# Side-chain swaps in a minibinder against ribosomal RNA small subunit methyltransferase G

The starting design is a 66-residue minibinder that lays its first strand alongside a strand of its target, ribosomal RNA small subunit methyltransferase G from Bacilli. All structures and binding effects described here are computed, and none is measured.

Target sequence: MTVEWLAEQLKEHNIQLTETQKQQFQTYYRLLVEWNEKMNLTSITDEHDVYLKHFYDSIAPSFYFDFNQPISICDVGAGAGFPSIPLKIMFPQLKVTIVDSLNKRIQFLNHLASELQLQDVSFIHDRAETFGKGVYRESYDVVTARAVARLSVLSELCLPLVKKGGQFVALKSSKGEEELEEANLQLVC

Starting binder sequence: MKILKNYKGKKKIVIFIEKKYYKKLLKKNPKLLKKLKKKMGIGPNAEMQIFEKKKYVVIFIAIKYR

Predicted starting complex, target first:
Amino acid sequence: MTVEWLAEQLKEHNIQLTETQKQQFQTYYRLLVEWNEKMNLTSITDEHDVYLKHFYDSIAPSFYFDFNQPISICDVGAGAGFPSIPLKIMFPQLKVTIVDSLNKRIQFLNHLASELQLQDVSFIHDRAETFGKGVYRESYDVVTARAVARLSVLSELCLPLVKKGGQFVALKSSKGEEELEEANLQLVC
Amino acid sequence: MKILKNYKGKKKIVIFIEKKYYKKLLKKNPKLLKKLKKKMGIGPNAEMQIFEKKKYVVIFIAIKYR
Repeated sequence: MTVEWLAEQLKEHNIQLTETQKQQFQTYYRLLVEWNEKMNLTSITDEHDVYLKHFYDSIAPSFYFDFNQPISICDVGAGAGFPSIPLKIMFPQLKVTIVDSLNKRIQFLNHLASELQLQDVSFIHDRAETFGKGVYRESYDVVTARAVARLSVLSELCLPLVKKGGQFVALKSSKGEEELEEANLQLVC
Repeated sequence: MKILKNYKGKKKIVIFIEKKYYKKLLKKNPKLLKKLKKKMGIGPNAEMQIFEKKKYVVIFIAIKYR
């Protein structure tokens, strides 16, 4: 699977990639693999799986939510930038903040944003619970999270950052780390 | 499709779950949705809407004041 595959999948949802966006995803894949050799950003480095499980799955919420507007997003624990950076590539008007507790991930994200020439992005080295208690409480139209943590834990971290009338958007999947037993609902919820 | 608006002043939770994963969770936990409401601290009067799409299940939960 390549950027052409991604373009075809998004076409089914009336979303067209520009040539610039195609180049941005190609650069994203290349940088992800290069940096992952040195700092373990992701367990998923196969090109097919990166385009499906990282890029496409990050964009999929846009099939049901209008991201094509200048709204503020806070992405909590985005790791290598998922879901917020693929969304930012697709919808350049978004104002994206990523909060991550790992400085090495912040270093990667800063380099990535420079190489992709992204504007209106901010990468904050902080713990989500601390960040949500500060001046940014209730400051974002949308807060996103994609992680293996329980949904109840993610909502306690994320809801304080959501504006009144805003949304917390959680992405849950059966990726390899979802060996969380389905019977172990406490780890999912 | 837009999953927005009409809950002015309230926060909303939107959960995107891979359909295969959701079905697997339901099979092992038939009371999944009841337990989800309990775990989120939403209470019995919370609005919950479920939309099954091609590859995803989208669960919309509006948080109401008690």

Binder K10, K12, V14, F16 and E18 form a ladder of backbone hydrogen bonds to the target between G165 and K172. On one side, binder I13, I15 and M40 meet a hydrophobic patch made of target L151, L159 and F168. On the other, binder F16 rests against target P61, Y64 and L171, and binder Y56 reaches target D57 and A60. Binder K11 forms a salt bridge with target E138.

Each mutant is built from and compared with the reference, the best design so far.

## I17D and N29H

The I17D/N29H mutant scores far below the starting design, which remains the reference. Binder I17 lies against target K172 in the paired strand, whereas loop residue N29 has no stable contact. The mutant cannot be placed reliably on the target. A charge at position 17 may disrupt the pairing, although the two swaps are not separated.

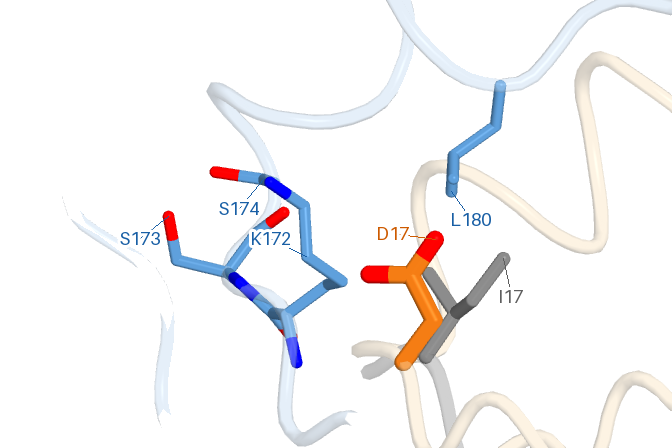
I17D near target K172, S173, S174 and L180, with the old side chain gray, the new one orange and target residues blue. Each close-up shows one of several predicted models, with close polar atoms joined by dashes; a bond that most other predictions lack is treated as absent in the text.

## K10A and V58L

With K10A and V58L, predicted binding is stronger, and this mutant becomes the reference. Alanine keeps the binder loop's backbone hydrogen bond to target G165. In the third strand, V58 only grazes target Y64, while the longer leucine packs against both Y64 and F65. Better coverage of this aromatic pair is a plausible source of the gain, though binder K24 also acquires a salt bridge to target E177.

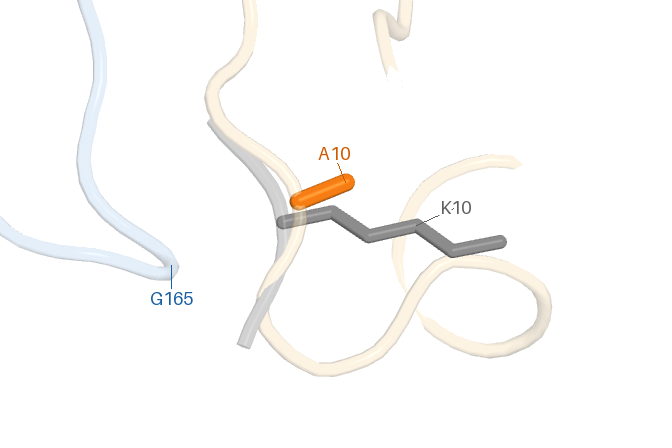
K10A beside target G165.

## F16L, L25E and M48I

Combining F16L, L25E and M48I puts the mutant far behind in the prediction, and it is dropped. Leucine at binder position 16 retains the backbone bonds and contacts with target A60, P61 and Y64, but loses L171. In the first helix, E25 gains a contact with target L180, while loop position 48 stays off the interface. Binder L58 and F60 both lose target F65, suggesting looser hydrophobic packing.

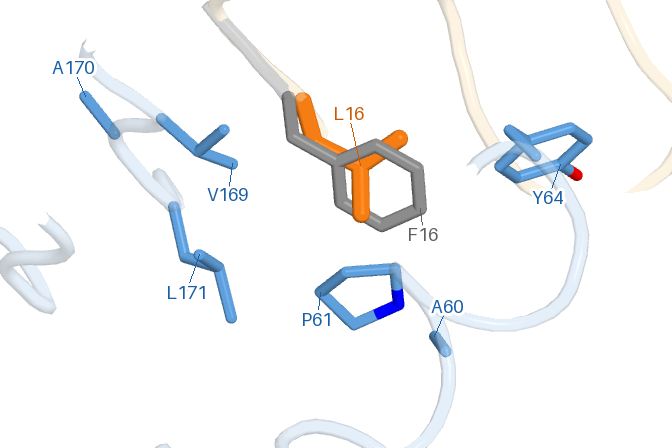
F16L among target A60, P61, Y64 and L171.

## Y21D, K24R and K39E

The Y21D/K24R/K39E mutant scores about level with the reference and is not adopted. In the binder's first helix, aspartate gives up the tyrosine's contacts with target K172, S173, S174 and E177, and arginine loses the lysine's salt bridge to E177. In the second helix, E39 turns glancing contacts with target S152 and C189 into closer packing and a hydrogen bond to S152. These changes may offset each other.

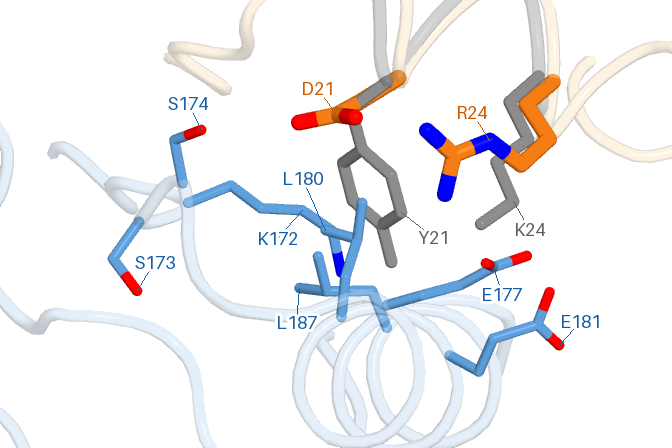
Y21D and K24R near target K172, S173, S174, E177, L180 and E181.

## I17V, Y56Q and L58Q

Predicted binding is much weaker with binder swaps I17V, Y56Q and L58Q, so the reference stands. Valine scarcely reaches target K172. Binder Q56 loses the tyrosine's hydrogen bond to target D57 and its packing against A60, while Q58 keeps target Y64 but loses F65. Smaller or more polar side chains probably cover these surfaces poorly, but their individual costs are unresolved.

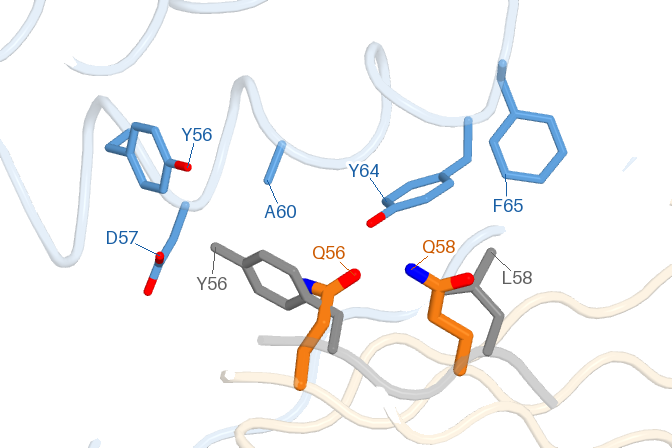
Binder Y56Q and L58Q opposite target Y56, D57, A60, Y64 and F65.

## F16L and L25E

The F16L/L25E pair comes out far behind in the prediction and is discarded, so the earlier drop does not require M48I. Binder L16 again loses target L171, and binder L58 loses target F65. Position 25 has no persistent target contact before or after. Glutamate there might disturb the binder's own packing, but the contacts do not establish this.

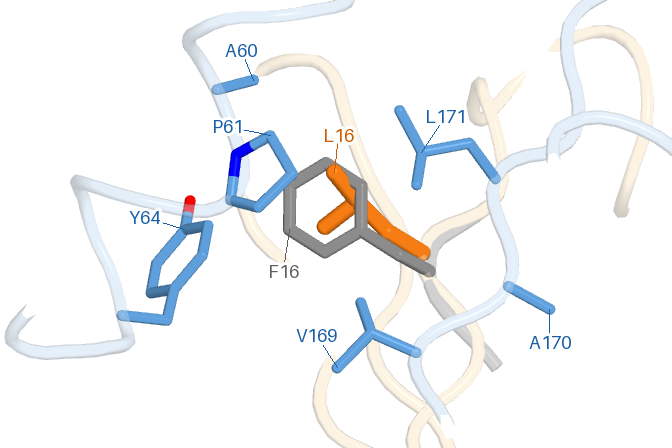
F16L with target A60, P61, Y64, V169, A170 and L171.

## L25E and M40L

The mutant carrying L25E and M40L scores below the reference, which is retained. In the binder's second helix, M40 rests on target L151, whereas leucine only brushes L151, S152 and S155. Binder E25 makes no lasting contact, and the bridge from binder K24 to target E177 disappears. L25E is common to three losing mutants, which suggests a cost without isolating it.

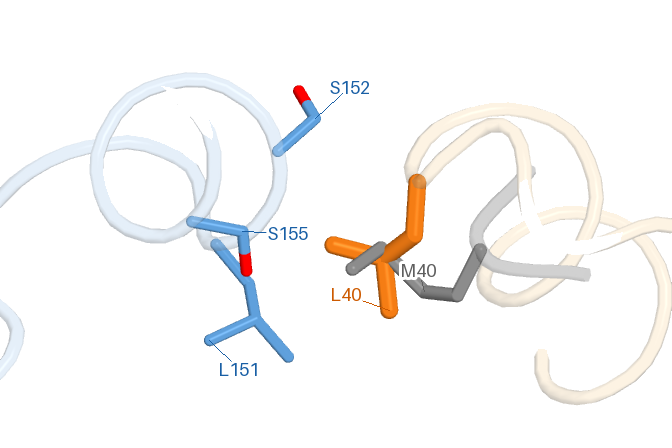
M40L near target L151, S152 and S155.

## M40L and K53D

Swapping in M40L and K53D leaves predicted binding essentially unchanged, and the reference stays. Binder L40 again makes only light contact around target L151. Loop residue D53 keeps the lysine's packing against target Y64 and adds a hydrogen bond, a natural pairing of carboxylate and tyrosine hydroxyl. Either both swaps matter little here or their effects cancel.

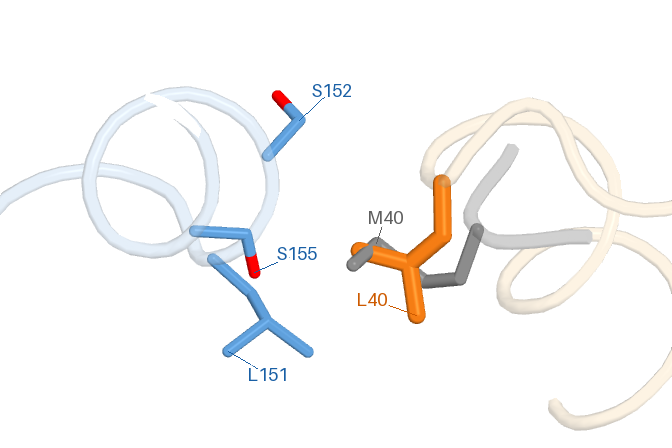
M40L facing target L151, S152 and S155.

## A10S and Y65L

The A10S/Y65L mutant roughly ties with the reference in the prediction and is not carried forward. Both swaps lie in binder loops. Serine preserves the backbone bond to target G165, as lysine and alanine do, so the side chain appears unimportant. Binder Y65 has no stable contact, and leucine merely skims target K164.

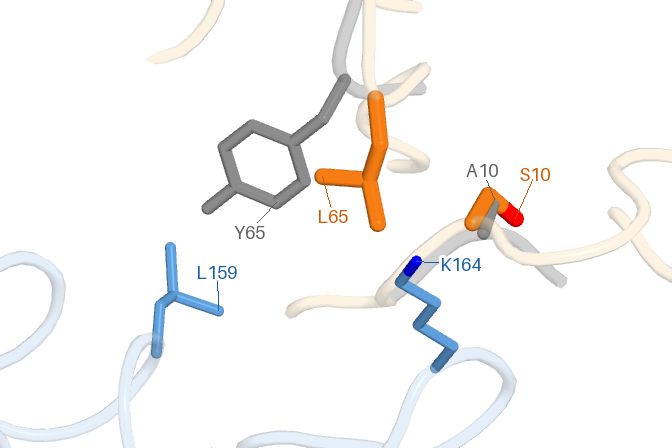
A10S and Y65L with target L159 and K164.

## Y21E and K53D

Together, Y21E and K53D weaken predicted binding, leaving the reference in place. Binder D53 again hydrogen-bonds to target Y64. Glutamate at position 21 keeps only target S174 from the tyrosine's contacts, and binder E18 loses target S173. Y21E is the likelier liability, but the level result with Y21D indicates that the cost of losing this ring depends on the replacement or the accompanying swaps.

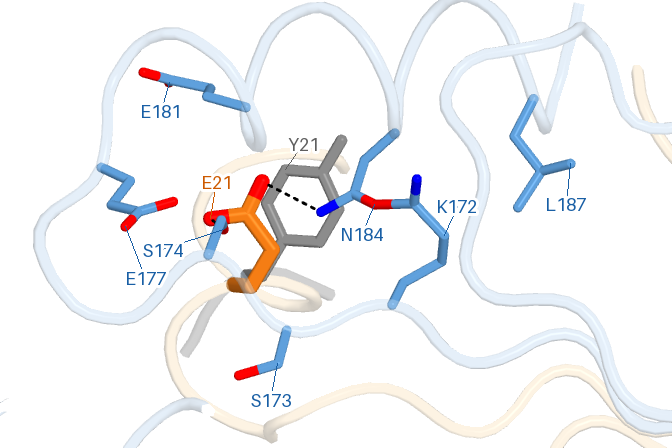
Y21E near target K172, S173, S174 and E177.

## I17W and F60M

The I17W/F60M mutant comes out ahead in the prediction and becomes the reference. Where binder I17 contacts only target K172, the broad tryptophan ring also reaches L151 and V188. In the third strand, methionine maintains the phenylalanine's contact with target F65. The binder's first helix also changes partners, with Y21 gaining target V188 and K24 trading target E177 for L180 and E181. The added nonpolar contact at position 17 is a reasonable explanation, although F60M may contribute.

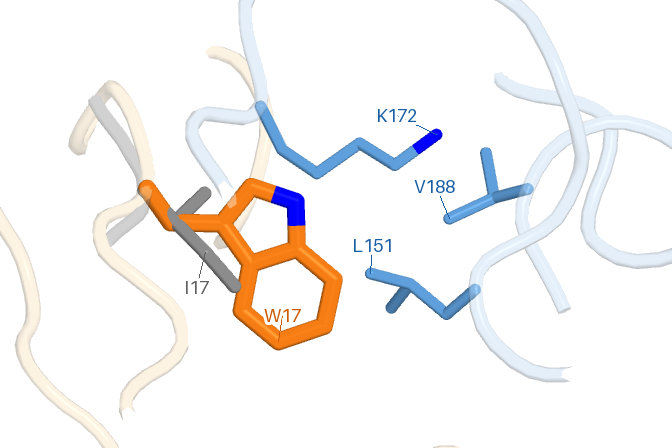
I17W among target L151, K172 and V188.

## G9H and E18L

With G9H and E18L, the mutant scores far below the reference and is set aside. In the reference, binder G9 and E18 make backbone bonds at opposite ends of the strand pairing, to target G165 and K172, and E18 also hydrogen-bonds to S174. No dependable bound arrangement emerges for the mutant. Leucine cannot make side-chain hydrogen bonds, and histidine restricts a loop more than glycine does, so either swap could be responsible.

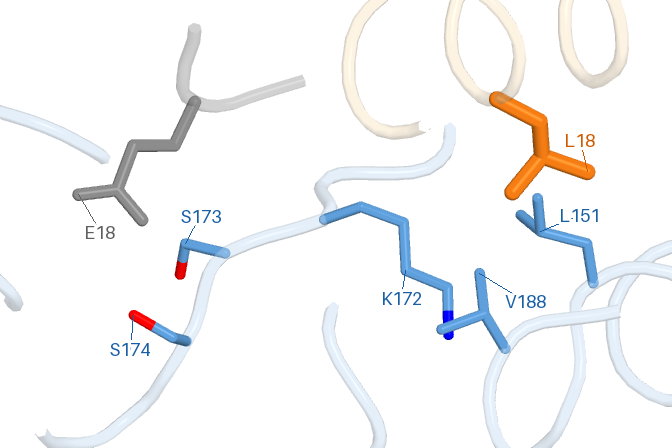
E18L laid onto the reference pose, near target K172, S173 and S174.

## F16L, W17M and K24R

Predicted binding is weaker for F16L/W17M/K24R, and the reference holds. Binder L16 loses target L171, M17 loses target L151, and R24 keeps a salt bridge to target E181 without the lysine's packing. Binder E18 also loses its bonds to the backbone of target K172 and S174. Shrinking two adjacent side chains may loosen this end of the strand.

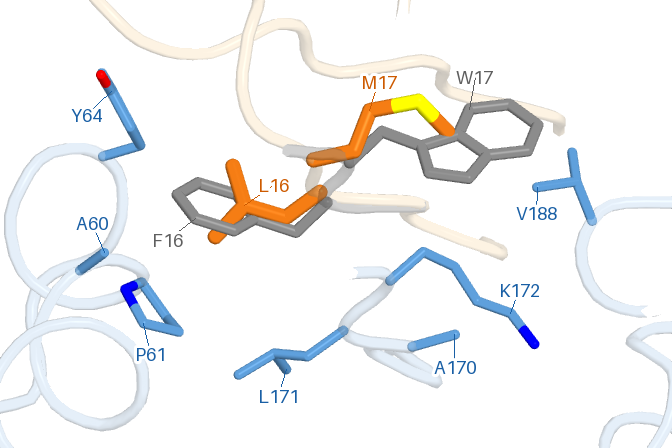
F16L and W17M with target P61, Y64, L171, K172 and V188.

## I13M and L32F

The I13M/L32F mutant falls behind in the prediction and is not kept. In the paired strand, methionine retains target F168 but exchanges L159 for L151 and S155. In the second helix, phenylalanine loses the leucine's faint contacts with target L185 and C189. Branched isoleucine may support the strand better than flexible methionine, though the swaps are not tested separately.

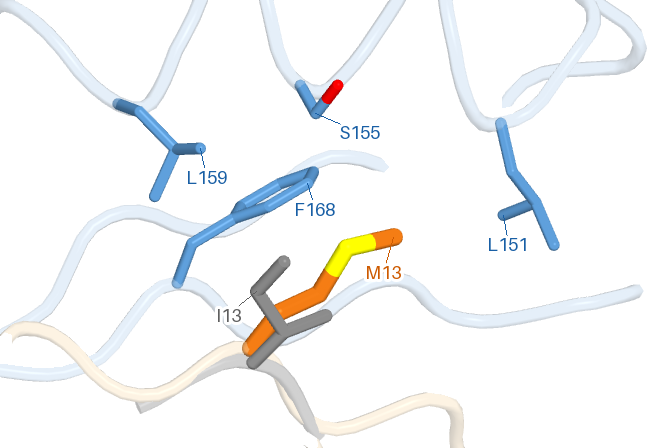
I13M among target L151, S155, L159 and F168.

## F16L, M40L and K53D

The combination of F16L, M40L and K53D scores above the reference and replaces it. Binder L16 keeps its backbone bonds and target A60, P61 and Y64, again without L171. Binder L40 exchanges packing against target S152 for light contacts, and D53 hydrogen-bonds to target Y64. Elsewhere, binder V14 gains target Q167 and binder L32 gains target L185.

These contacts do not readily explain the gain. The result does show that losing target L171 is tolerable. F16L appears to depend on context, as this mutant has W17 and lacks L25E.

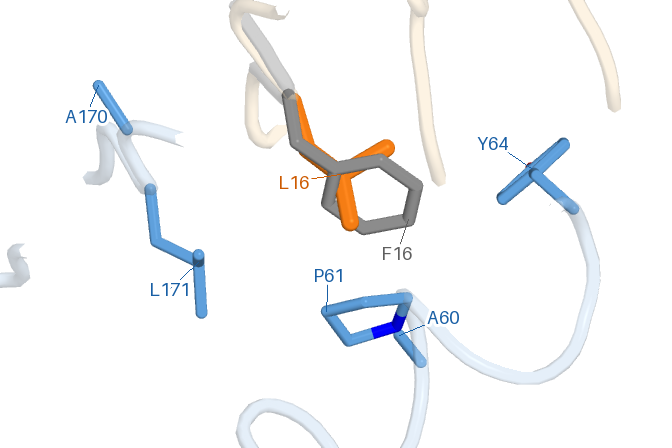
F16L beside target A60, P61, Y64, A170 and L171.

## Y21E and Y56M

Binder swaps Y21E and Y56M make predicted binding much weaker, and neither is retained. Binder Y21 spans target S173, S174, L180 and V188, whereas glutamate hardly reaches S174. Binder Y56 packs against target Y56, A60 and F63 and hydrogen-bonds to D57, whereas methionine only grazes Y64. Removing both rings probably strips support from two separate parts of the interface.

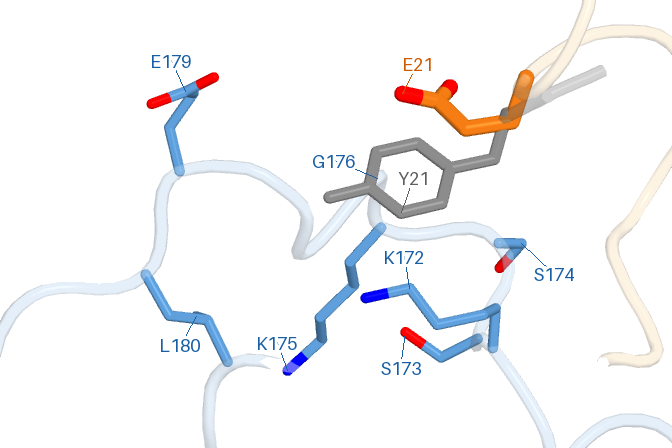
Y21E near target S173, S174, E179 and L180.

## E18Y and K39E

The E18Y/K39E mutant comes out behind in the prediction, so the reference is unchanged. Binder Y18 hydrogen-bonds to target D57 but abandons the glutamate's contacts with K172, S173 and S174. Binder E39 replaces slight contacts with a salt bridge to target R150, while binder W17 loses target L151 and V188. The new polar contacts apparently do not compensate for the losses along the strand.

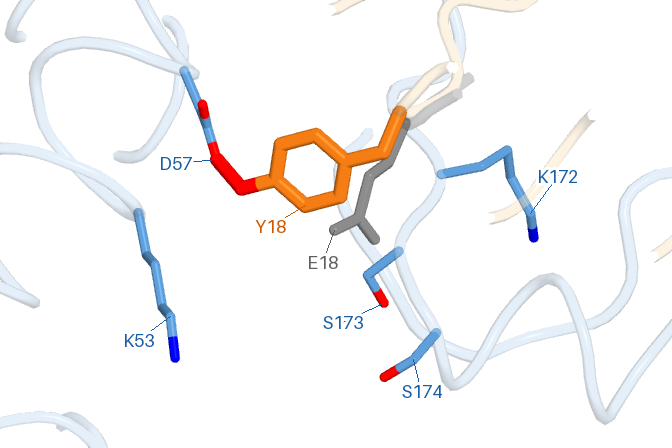
E18Y with target K53, D57, K172, S173 and S174.

## K39E and Q49E

With K39E and Q49E, the mutant scores below the reference and is not adopted. Binder E39 hydrogen-bonds to target S152, which lysine only brushes, and position 49 in the second strand stays off the interface. However, binder W17 again loses target L151 and V188, and binder Y21 loses target L180. Both mutants combining E39 with W17 lose the same tryptophan contacts, hinting that the two are poorly compatible.

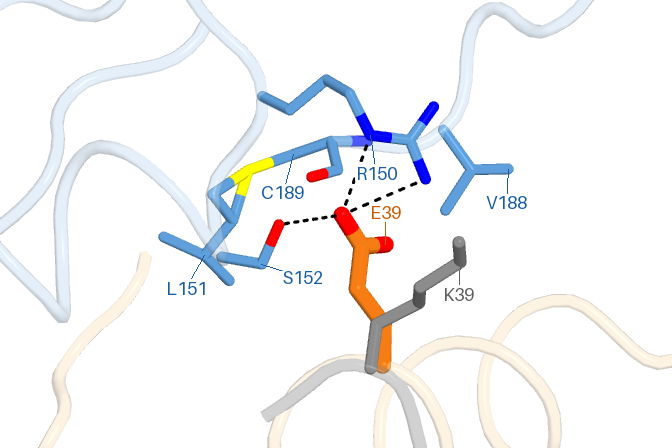
K39E near target R150, L151, S152, V188 and C189.

## The final design

The best design carries K10A, F16L, I17W, M40L, K53D, V58L and F60M. Its predicted binding is much stronger than that of the starting design, and its interface is modelled with confidence.

Final binder sequence: MKILKNYKGAKKIVILWEKKYYKKLLKKNPKLLKKLKKKLGIGPNAEMQIFEDKKYVLIMIAIKYR

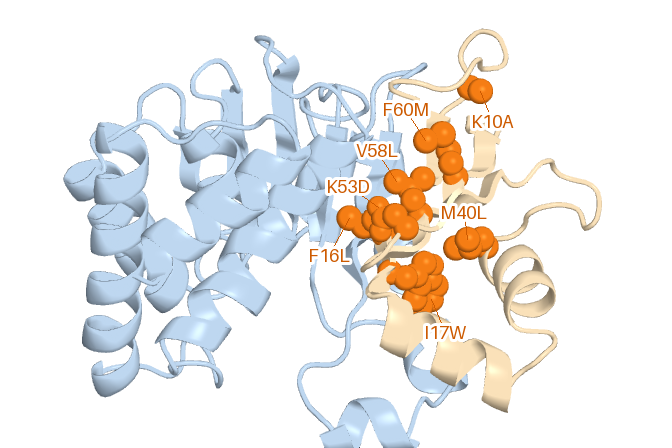
The final complex, with the target pale blue, the binder pale orange and side chains that differ from the start as orange spheres.

## What the predictions favor

The predictions favor a binder strand paired with target G165 through K172 and flanked by hydrophobic packing. On one side, isoleucines at binder positions 13 and 15 and a large aromatic at 17 cover target L159, F168, L151 and V188. On the other, nonpolar residues at binder positions 16, 58 and 60 cover target A60, P61, Y64 and F65. Leucine can serve at 16 in a suitable context.

Around this core, the best design uses binder K11 against target E138, E18 against target S174, and D53 against target Y64. Binder Y56 supplies both a ring and a hydrogen bond to target D57, while binder Y21 packs broadly. Binder position 10 tolerates alanine or serine.

Swaps to avoid include aspartate at binder position 17, leucine or tyrosine at 18, glutamate at 21 or 25, loss of the ring at 56, and glutamate at 39 alongside W17. Each of these preferences is inferred from combined swaps. Overall, the predictions favor preserving the strand pairing and its nonpolar packing over adding polar contacts at their expense.